Side-chain replacements in a minibinder against Tepidibacillus ComK

The starting design is a 78-residue minibinder that rests two helices and their connecting loop against the ComK protein of Tepidibacillus. All structures and changes in affinity described here are computed predictions, and none has been measured.

Target sequence: MKKNQFYPFMLKGSAFFAEPIQDRGLLLKVLYQDGTKEIFSTTAQSFLNQMIHFFGYDLVPLRKQYGQAIGKQQMVPLPLLEDWILIPLKLSNQPNGEFFTGWVVAQSMVHMEEENKSITKLFLEGNHMIYCGHRLSFCDQQIRHVALVQHRYRLLHGKGNLQLKEGRLSYFL

Starting design: QEEDERREDREERIREAFFEFMAEIEELFERFNRDVPHLLANAKSPSQEEEQIEFAYERFMRRVRRAFRKFRRALEAI

The two are predicted to dock like this:
């Protein structure tokens, strides 16, 4: 896989996940905020790891750090920037297809609605509609986890967090 | 009279649109200020540091341009 395939996703990505393609096996589908999409011959884990490495992280320590903020060790949203947080979800193009763990940019989520008691329909920036192999309440919980993870990111990296001291507002770097 | 009130209303809406634009820019800059020092501290090499900063700047500028287009559309609606 050539360098830079993940770079456009970092700028304008909405989601990526594995898709079975007839006579080609599992390929990576990538959805963009402008409504376009691409297919790559790689895995969702490899694509994720390249982006994590781009920011100087390793997956295991990164997941542990933010998993502590939500009390979980798996399916942990990962913040690579303050307003760019990746949500792990089981995803598919079809409501009755096979679901694989993929990643949704939290900031690209427009709407969620119940498809049935086990499946949630996701509407993403770029007019994409995909399916999540989780009930709606699980997806709602993942959105709440994003807020906790974002708050933790600000605490760990926000030297500029506002703080009231002795009746005055101050800014830490 | 009625035209003066319409002029004053339009001016207030322009002022509100401008303040909303400036507030959005300030927030984008604050996020950029939080992200960049973190990226610098986390980079594993000078070339990775340069790539991270270039990416962060490109992303910031893309969002600034989006904020400006939103502001321009708000003015056109007035």
């Amino acid at each position: 896989m050539k360098k830079n395939q993940f770079y456009p996703f970092m700028l304008k990505g909405s989601a990526f996940f594995a898709e079975p393609i007839q006579d080609r096996g599992l390929l990576l589908k990538v959805l963009y905020q402008d409504g376009t999409k691409e297919i790559f011959s790689t895995t969702a884990q490899s694509f994720l790891n390249q982006m994590i490495h781009f920011f100087g992280y390793d997956l295991v320590p990164l997941r542990k750090q933010y998993g502590q903020a939500i009390g979980k060790q798996q399916m942990v949203p990962l913040p690579l920037l303050e307003d760019w947080i990746l949500i792990p979800l089981k995803l598919s193009n079809q409501p009755n297809g096979e679901f694989f763990t993929g990643w949704v940019v939290a900031q690209s989520m427009v709407h969620m609605e119940e498809e049935n008691k086990s499946i949630t329909k996701l509407f993403l920036e770029g007019n994409h509609m995909i399916y999540c192999g989780h009930r709606l309440s699980f997806c709602d919980q993942q959105i709440r986890h994003v807020a906790l993870v974002q708050h933790r990111y600000r605490l760990l990296h926000g030297k500029g967090n506002l703080q009231l001291k002795e009746g005055r507002l101050s800014y830490f770097l | 009279q009625e035209e003066d009130e319409r002029r004053e209303d339009r001016e207030e809406r322009i002022r509100e649109a401008f303040f909303e634009f400036m507030a959005e820019i300030e927030e984008l800059f604050e996020r950029f200020n939080r992200d960049v020092p973190h990226l610098l501290a986390n980079a594993k090499s000078p070339s990775q540091e340069e790539e991270q900063i270039e990416f962060a700047y490109e992303r910031f500028m893309r969002r600034v341009r989006r904020a400006f287009r939103k502001f321009r559309r708000a003015l056109e609606a007035i």

The binder's first helix runs past target Tyr57, Leu81, Glu82, Asp83, Tyr153 and His157, while the loop lies by target Gly56. The second helix sets the binder's Phe55 among target Tyr7, Met10, Leu11, Phe54, Phe55 and Leu81, and directs arginines toward target Asp83 and Glu125. Each mutant is made from, and compared with, the best design so far, called the parent.

The first mutant is K44R/Q48M. In the parent, Lys44 and Gln48 hydrogen bond to the target backbone at Gly56 and His53, respectively. Predicted affinity falls sharply. No reliable bound structure emerges, so the cause is uncertain: methionine cannot donate the glutamine's hydrogen bond, and arginine may fit the loop site less well than lysine.

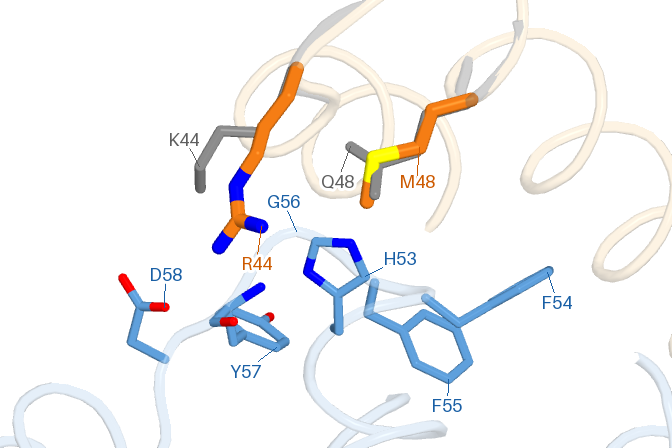
K44R/Q48M overlaid on the parent's pose near target His53 and Gly56, with old side chains gray, new ones orange and target residues blue. Only one of the repeated predictions is pictured each time, with dashes for its possible hydrogen bonds; the text counts only contacts that most of the models share.

R31I/F55G replaces Arg31, which forms a salt bridge with target Asp83, and the binder's Phe55, which sits in the hydrophobic patch around target Leu11. The result is a large fall in predicted affinity, with no dependable placement of the binder. Glycine would leave the patch uncovered and is a poor helix former, although the change at 31 may also contribute.

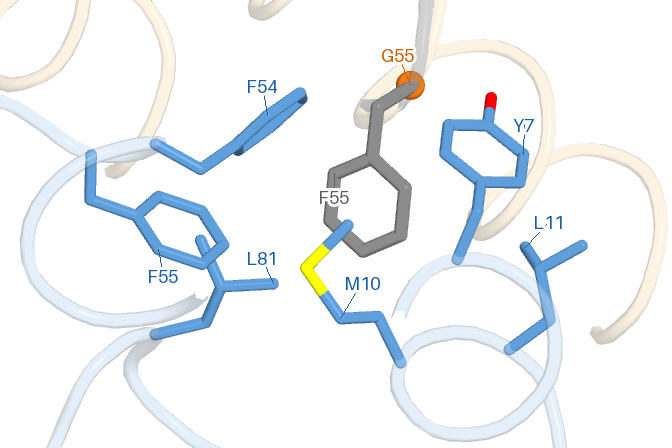
F55G overlaid on the parent's pose among target Tyr7, Met10, Leu11, Phe54, Phe55 and Leu81.

R31Q/N42Q changes the same arginine along with Asn42, which hydrogen bonds to the backbone of target Phe55 and Gly56. Predicted affinity drops steeply, and the binding mode is unresolved. Glutamine keeps the amide of Asn42 but adds a methylene, which may carry it past its backbone partners.

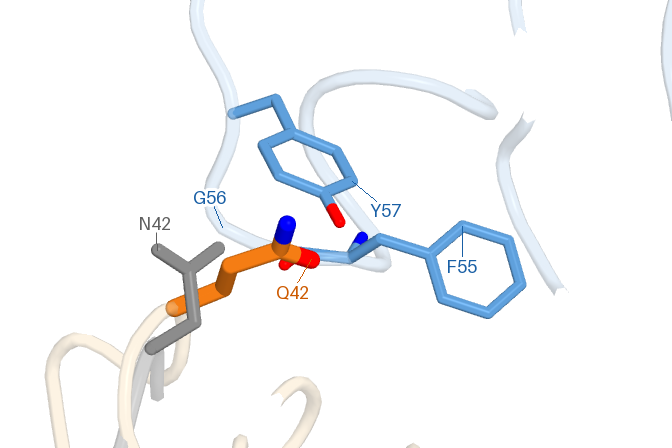
N42Q overlaid on the parent's pose beside target Phe55, Gly56 and Tyr57.

In R31N/R59V, both replaced arginines form salt bridges with target Asp83, and Arg59 also lies against target Leu81. Predicted affinity falls. Asn31 keeps a hydrogen bond to Asp83, but Val59 only grazes target Leu11 and Leu81. Valine is probably too short to make up in packing for the lost charge pairing.

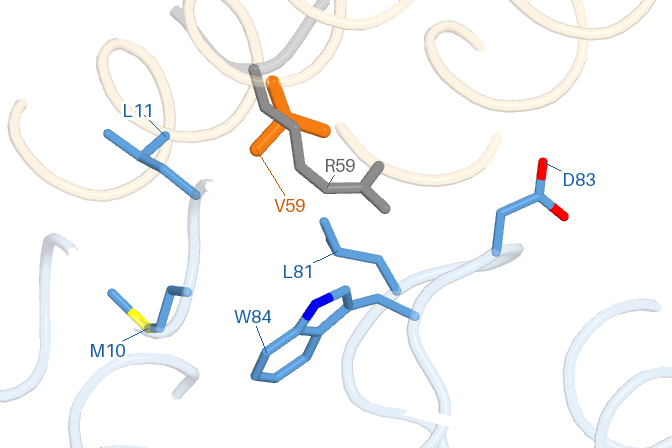
R59V near target Leu11, Leu81, Asp83 and Trp84.

R63Y/R66S alters the second helix, where Arg63 pairs with target Asp83 and Arg66 with target Glu125. This mutant shows a large loss of predicted affinity and cannot be docked with confidence. Removing both positive charges plausibly weakens attraction to this acidic edge of the site.

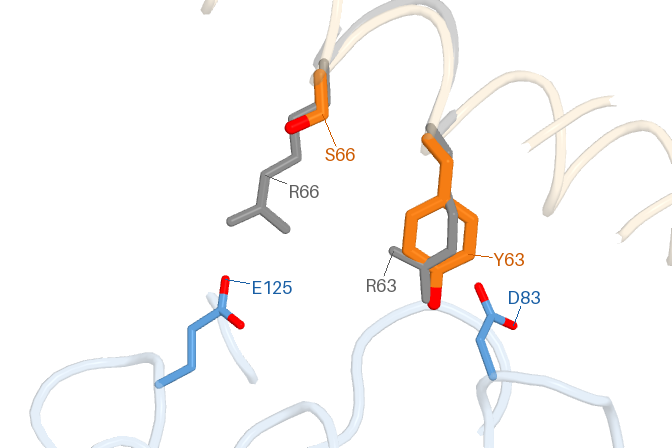
R63Y/R66S overlaid on the parent's pose near target Asp83 and Glu125.

H38T/L39Q targets adjacent residues of the first helix. His38 nestles among target Tyr57, Tyr153 and His157, hydrogen bonding to Tyr57 and His157, while Leu39 contacts target Phe55 and Leu81. Predicted affinity is far lower, and no credible complex is obtained. Threonine lacks the ring's reach, and glutamine puts a polar group on a nonpolar surface; either could be responsible.

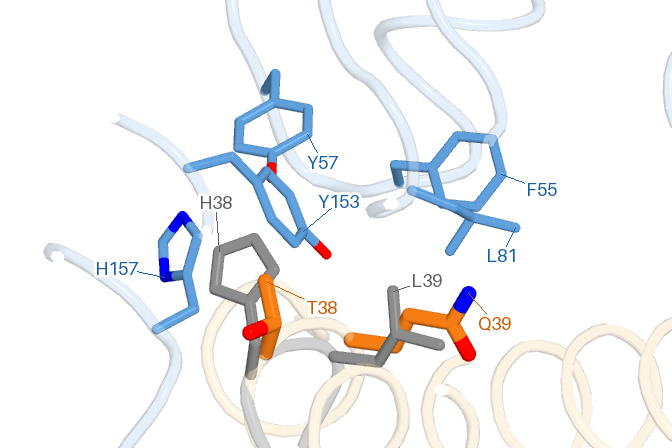
H38T/L39Q overlaid on the parent's pose near target Phe55, Tyr57, Leu81, Tyr153 and His157.

E58W/R59F replaces Glu58, which hydrogen bonds to target Tyr7 and touches target Leu11, together with Arg59, a partner of target Leu81 and Asp83. Predicted affinity rises, and this mutant becomes the parent. Trp58 makes only glancing contact, whereas Phe59 lies against target Leu81 and Trp84. The ring seems to reach hydrophobic surface that valine could not, making it the likelier source of the gain, though it is not tested alone.

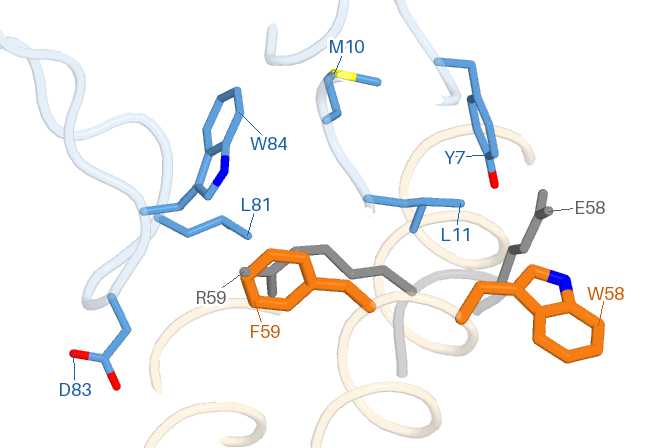
E58W/R59F near target Tyr7, Leu11, Leu81, Asp83 and Trp84.

H38L/Y57M changes His38, in the target's aromatic cluster, and the binder's own Tyr57, which rests on target Phe172. Predicted affinity falls a long way, leaving the pose uncertain. Leucine cannot supply the histidine's hydrogen bonds, a reasonable explanation that cannot be separated from the loss of the tyrosine.

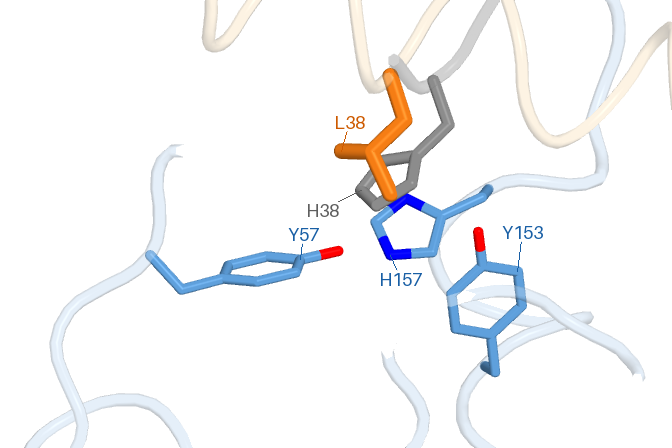
H38L beside target Tyr57, Tyr153 and His157.

R31W/V36Y exchanges Arg31, which meets target Glu82 and Asp83, and Val36, which has no consistent target contact. A large fall in predicted affinity follows, without a trustworthy bound structure. The added bulk of the aromatic rings may crowd the interface or disturb the binder's own packing.

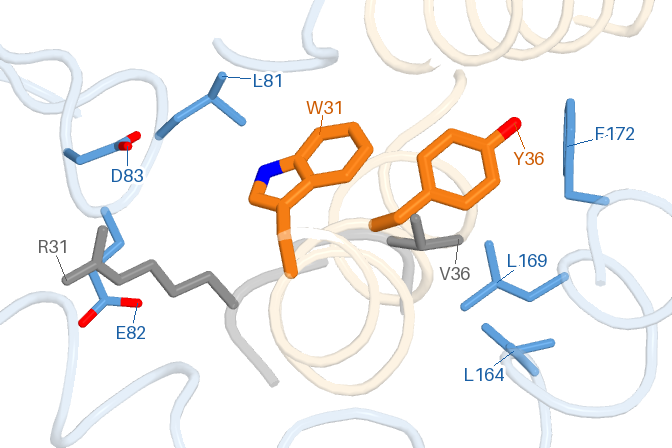
R31W/V36Y near target Leu81, Glu82, Asp83, Leu164, Leu169 and Phe172.

A56L/W58E enlarges Ala56, which makes no stable contact with the target, and returns Trp58, loosely touching target Tyr7 and Leu11, to glutamate. Predicted affinity rises, and both replacements are carried forward. Glu58 recovers its hydrogen bond to Tyr7 and its packing on Leu11, while Leu56 brushes target Leu81. The restored bond and a better-filled space between the helices could each help.

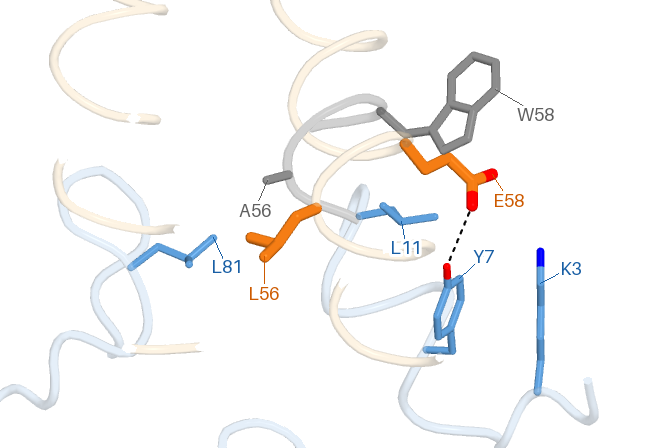
A56L/W58E near target Lys3, Tyr7, Leu11 and Leu81.

F29L/L39F replaces Phe29, in marginal contact with target Leu164, and Leu39, which now packs against target Phe55 and Tyr57. The mutant's predicted affinity falls. Leu29 makes no lasting contact, and Phe39 meets target Phe54 and Phe55 but not Tyr57. The larger ring may fit this spot less well, although the smaller residue at 29 could also loosen the binder.

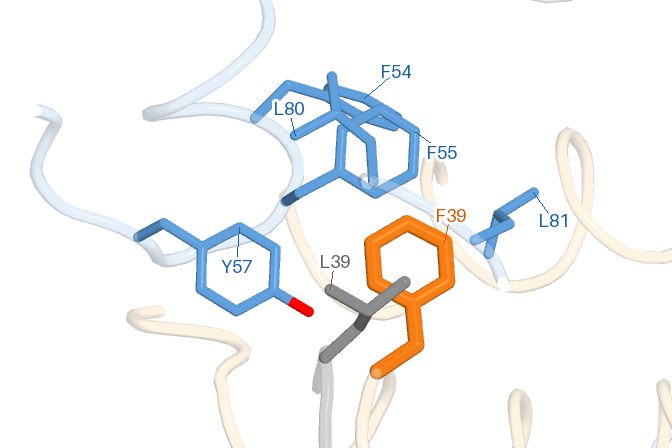
L39F near target Phe54, Phe55, Tyr57, Leu80 and Leu81.

R31S/Q52V replaces Arg31, still paired with target Asp83, and Gln52, which hydrogen bonds to the backbone of target Phe54. Predicted affinity rises, giving a new parent. Ser31 hydrogen bonds to Asp83, Val52 packs against Phe54, and the binder's Gln48 picks up a bond to the Phe54 backbone. Valine may therefore add nonpolar contact while a neighbor covers the polar role. The salt bridge at 31 is evidently dispensable here, so its loss alone may not explain the earlier falls.

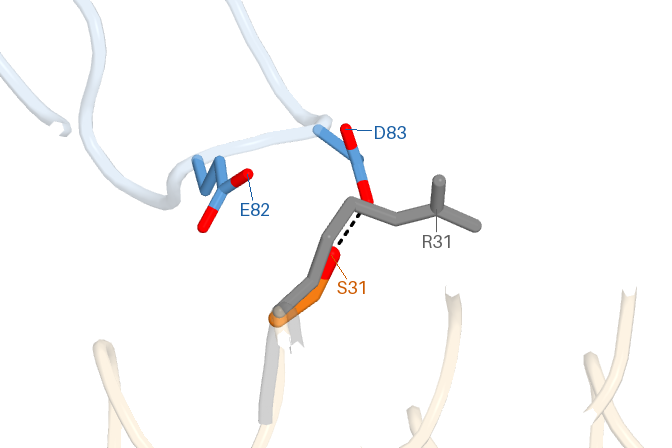
R31S beside target Glu82 and Asp83.

F29Y/E58Q changes Phe29, which now has no regular target contact, and Glu58, the hydrogen-bond partner of target Tyr7. Predicted affinity is essentially unchanged, and the parent is retained. Gln58 only skims target Tyr7 and Leu11, but Tyr29 reaches target Leu173, and the binder's Arg62 and Arg66 bond to target Gln33. These gains may offset the loss.

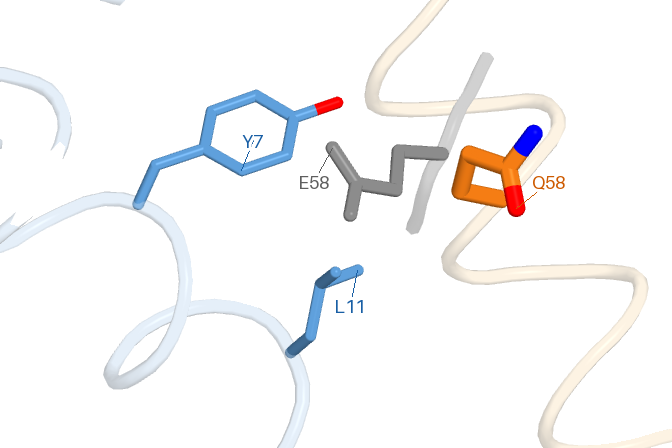
E58Q beside target Tyr7 and Leu11.

S31A/K70H replaces Ser31, hydrogen bonded to target Asp83, and Lys70, which has no persistent target partner. Predicted affinity holds level, so neither replacement is kept. Ala31 touches target Glu82, and His70 stays clear of the interface. A small residue seems sufficient at 31, with or without the hydroxyl.

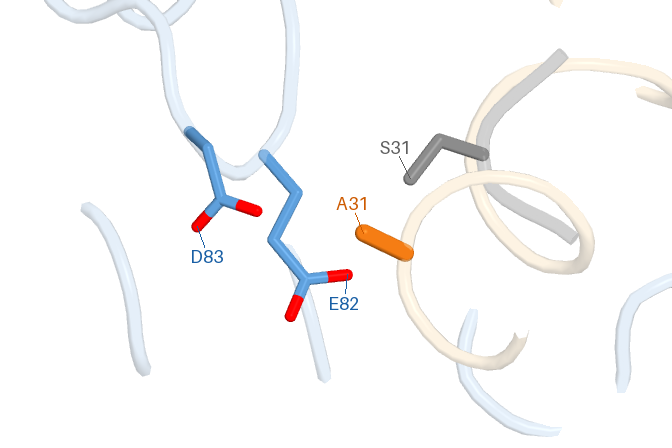
S31A beside target Glu82 and Asp83.

F60L/K70H alters two residues that make no steady contact with the target. There is no appreciable change in predicted affinity, and the parent stands. Neither new side chain engages the target, consistent with both positions lying outside the interface.

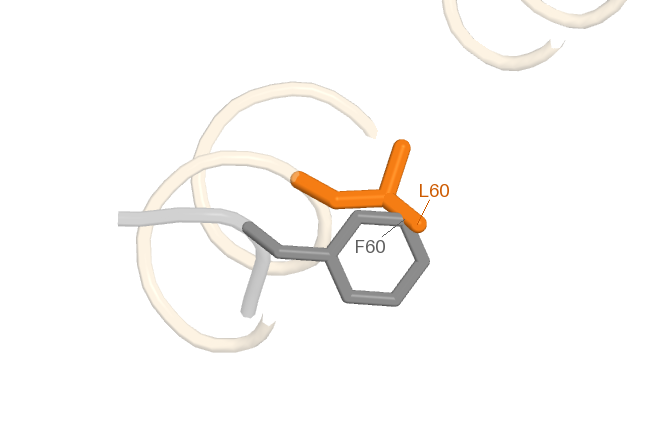
F60L, with no target residue close enough to be drawn.

Q48M/E54N replaces Gln48, which bonds to the backbone of target His53 and Phe54, and Glu54, at the fringe of target Tyr7. Predicted affinity stays about the same, and the mutant is set aside. Met48 packs against target Phe54, perhaps compensating for the lost bonds, while Asn54 remains peripheral. This tolerance points toward K44R as the cause of the first mutant's fall, although the parent has since changed.

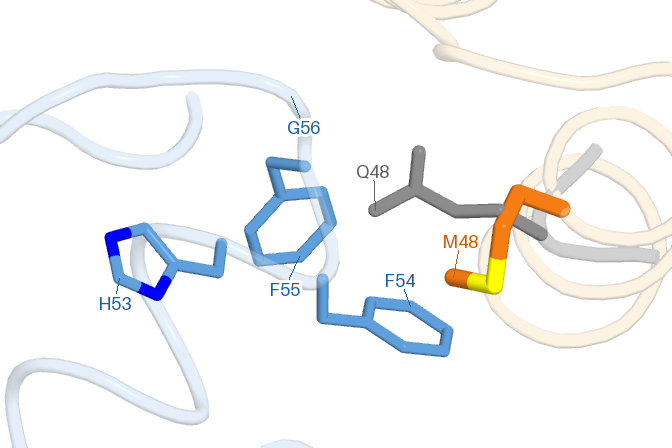
Q48M near target His53, Phe54, Phe55 and Gly56.

H38Y/L39E changes His38, which bonds to target Tyr57 and His157, and Leu39, which lies on target Phe55 and Tyr57. Predicted affinity falls sharply. Tyr38 still contacts Tyr57 and His157 but loses the hydrogen bonds and the packing on target Tyr153. Glu39 bonds to both target tyrosines, yet sits against target Phe55 and Leu81, where burying a charge probably costs more than those bonds return.

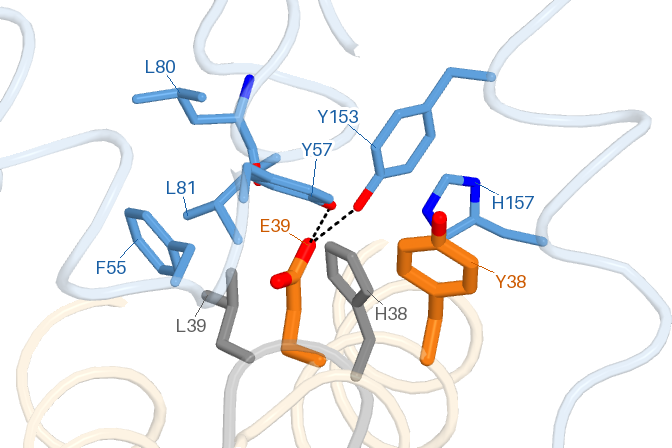
H38Y/L39E near target Phe55, Tyr57, Leu81, Tyr153 and His157.

E30K/F55W replaces Glu30, which lightly touches target Glu82, and the binder's Phe55 in the hydrophobic patch. Predicted affinity falls. Lys30 remains marginal, and Trp55 contacts the same residues as phenylalanine did, but hydrogen bonds from the binder's Asn42 to target Gly56 and from its Glu58 to target Tyr7 disappear. The larger indole may push the binder slightly out of position.

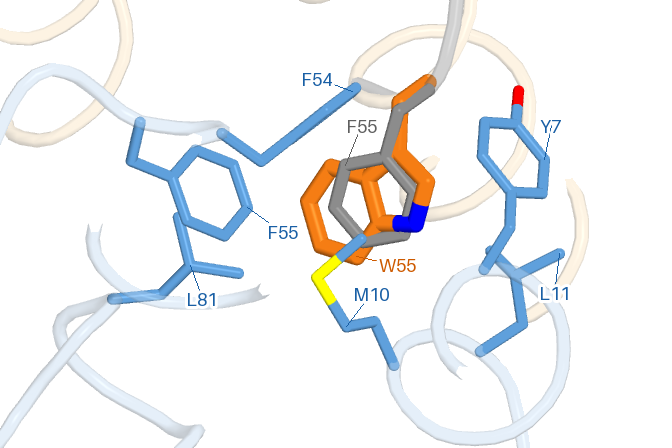
F55W among target Tyr7, Met10, Leu11, Phe54, Phe55 and Leu81.

The best design is the parent produced by R31S/Q52V, which differs from the start by R31S/Q52V/A56L/R59F. Its predicted affinity is far higher than that of the starting design, and its interface is modelled with confidence.

Final design: QEEDERREDREERIREAFFEFMAEIEELFESFNRDVPHLLANAKSPSQEEEVIEFLYEFFMRRVRRAFRKFRRALEAI

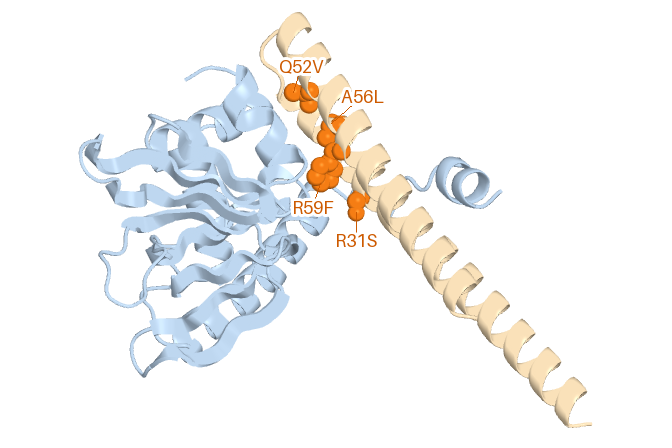
The final complex, with the target pale blue, the binder pale orange and the side chains that differ from the start as orange spheres.

The predictions favor a binder that covers the target's hydrophobic surface with side chains of matched size, although the paired replacements make each individual preference an inference. On the binder, these are phenylalanine at 55 for the patch around target Leu11, phenylalanine at 59 for target Leu81 and Trp84, leucine at 39 for target Phe55 and Tyr57, and valine at 52 for target Phe54, with leucine at 56 alongside. Around this core, they favor keeping the binder's His38 in the target's aromatic cluster, Asn42 and Lys44 on the target backbone near Gly56, and the arginines at 63 and 66 toward the acidic edge. A small residue suits position 31, and glutamate or glutamine suits 58, while 48, 54, 60 and 70 tolerate the replacements tried. The changes to avoid are glycine or tryptophan at 55, valine at 59, a polar, charged or bulkier residue at 39, replacement of His38, longer side chains at 42 or 44, large aromatics at 31 and 36 together, and removal of both Arg63 and Arg66.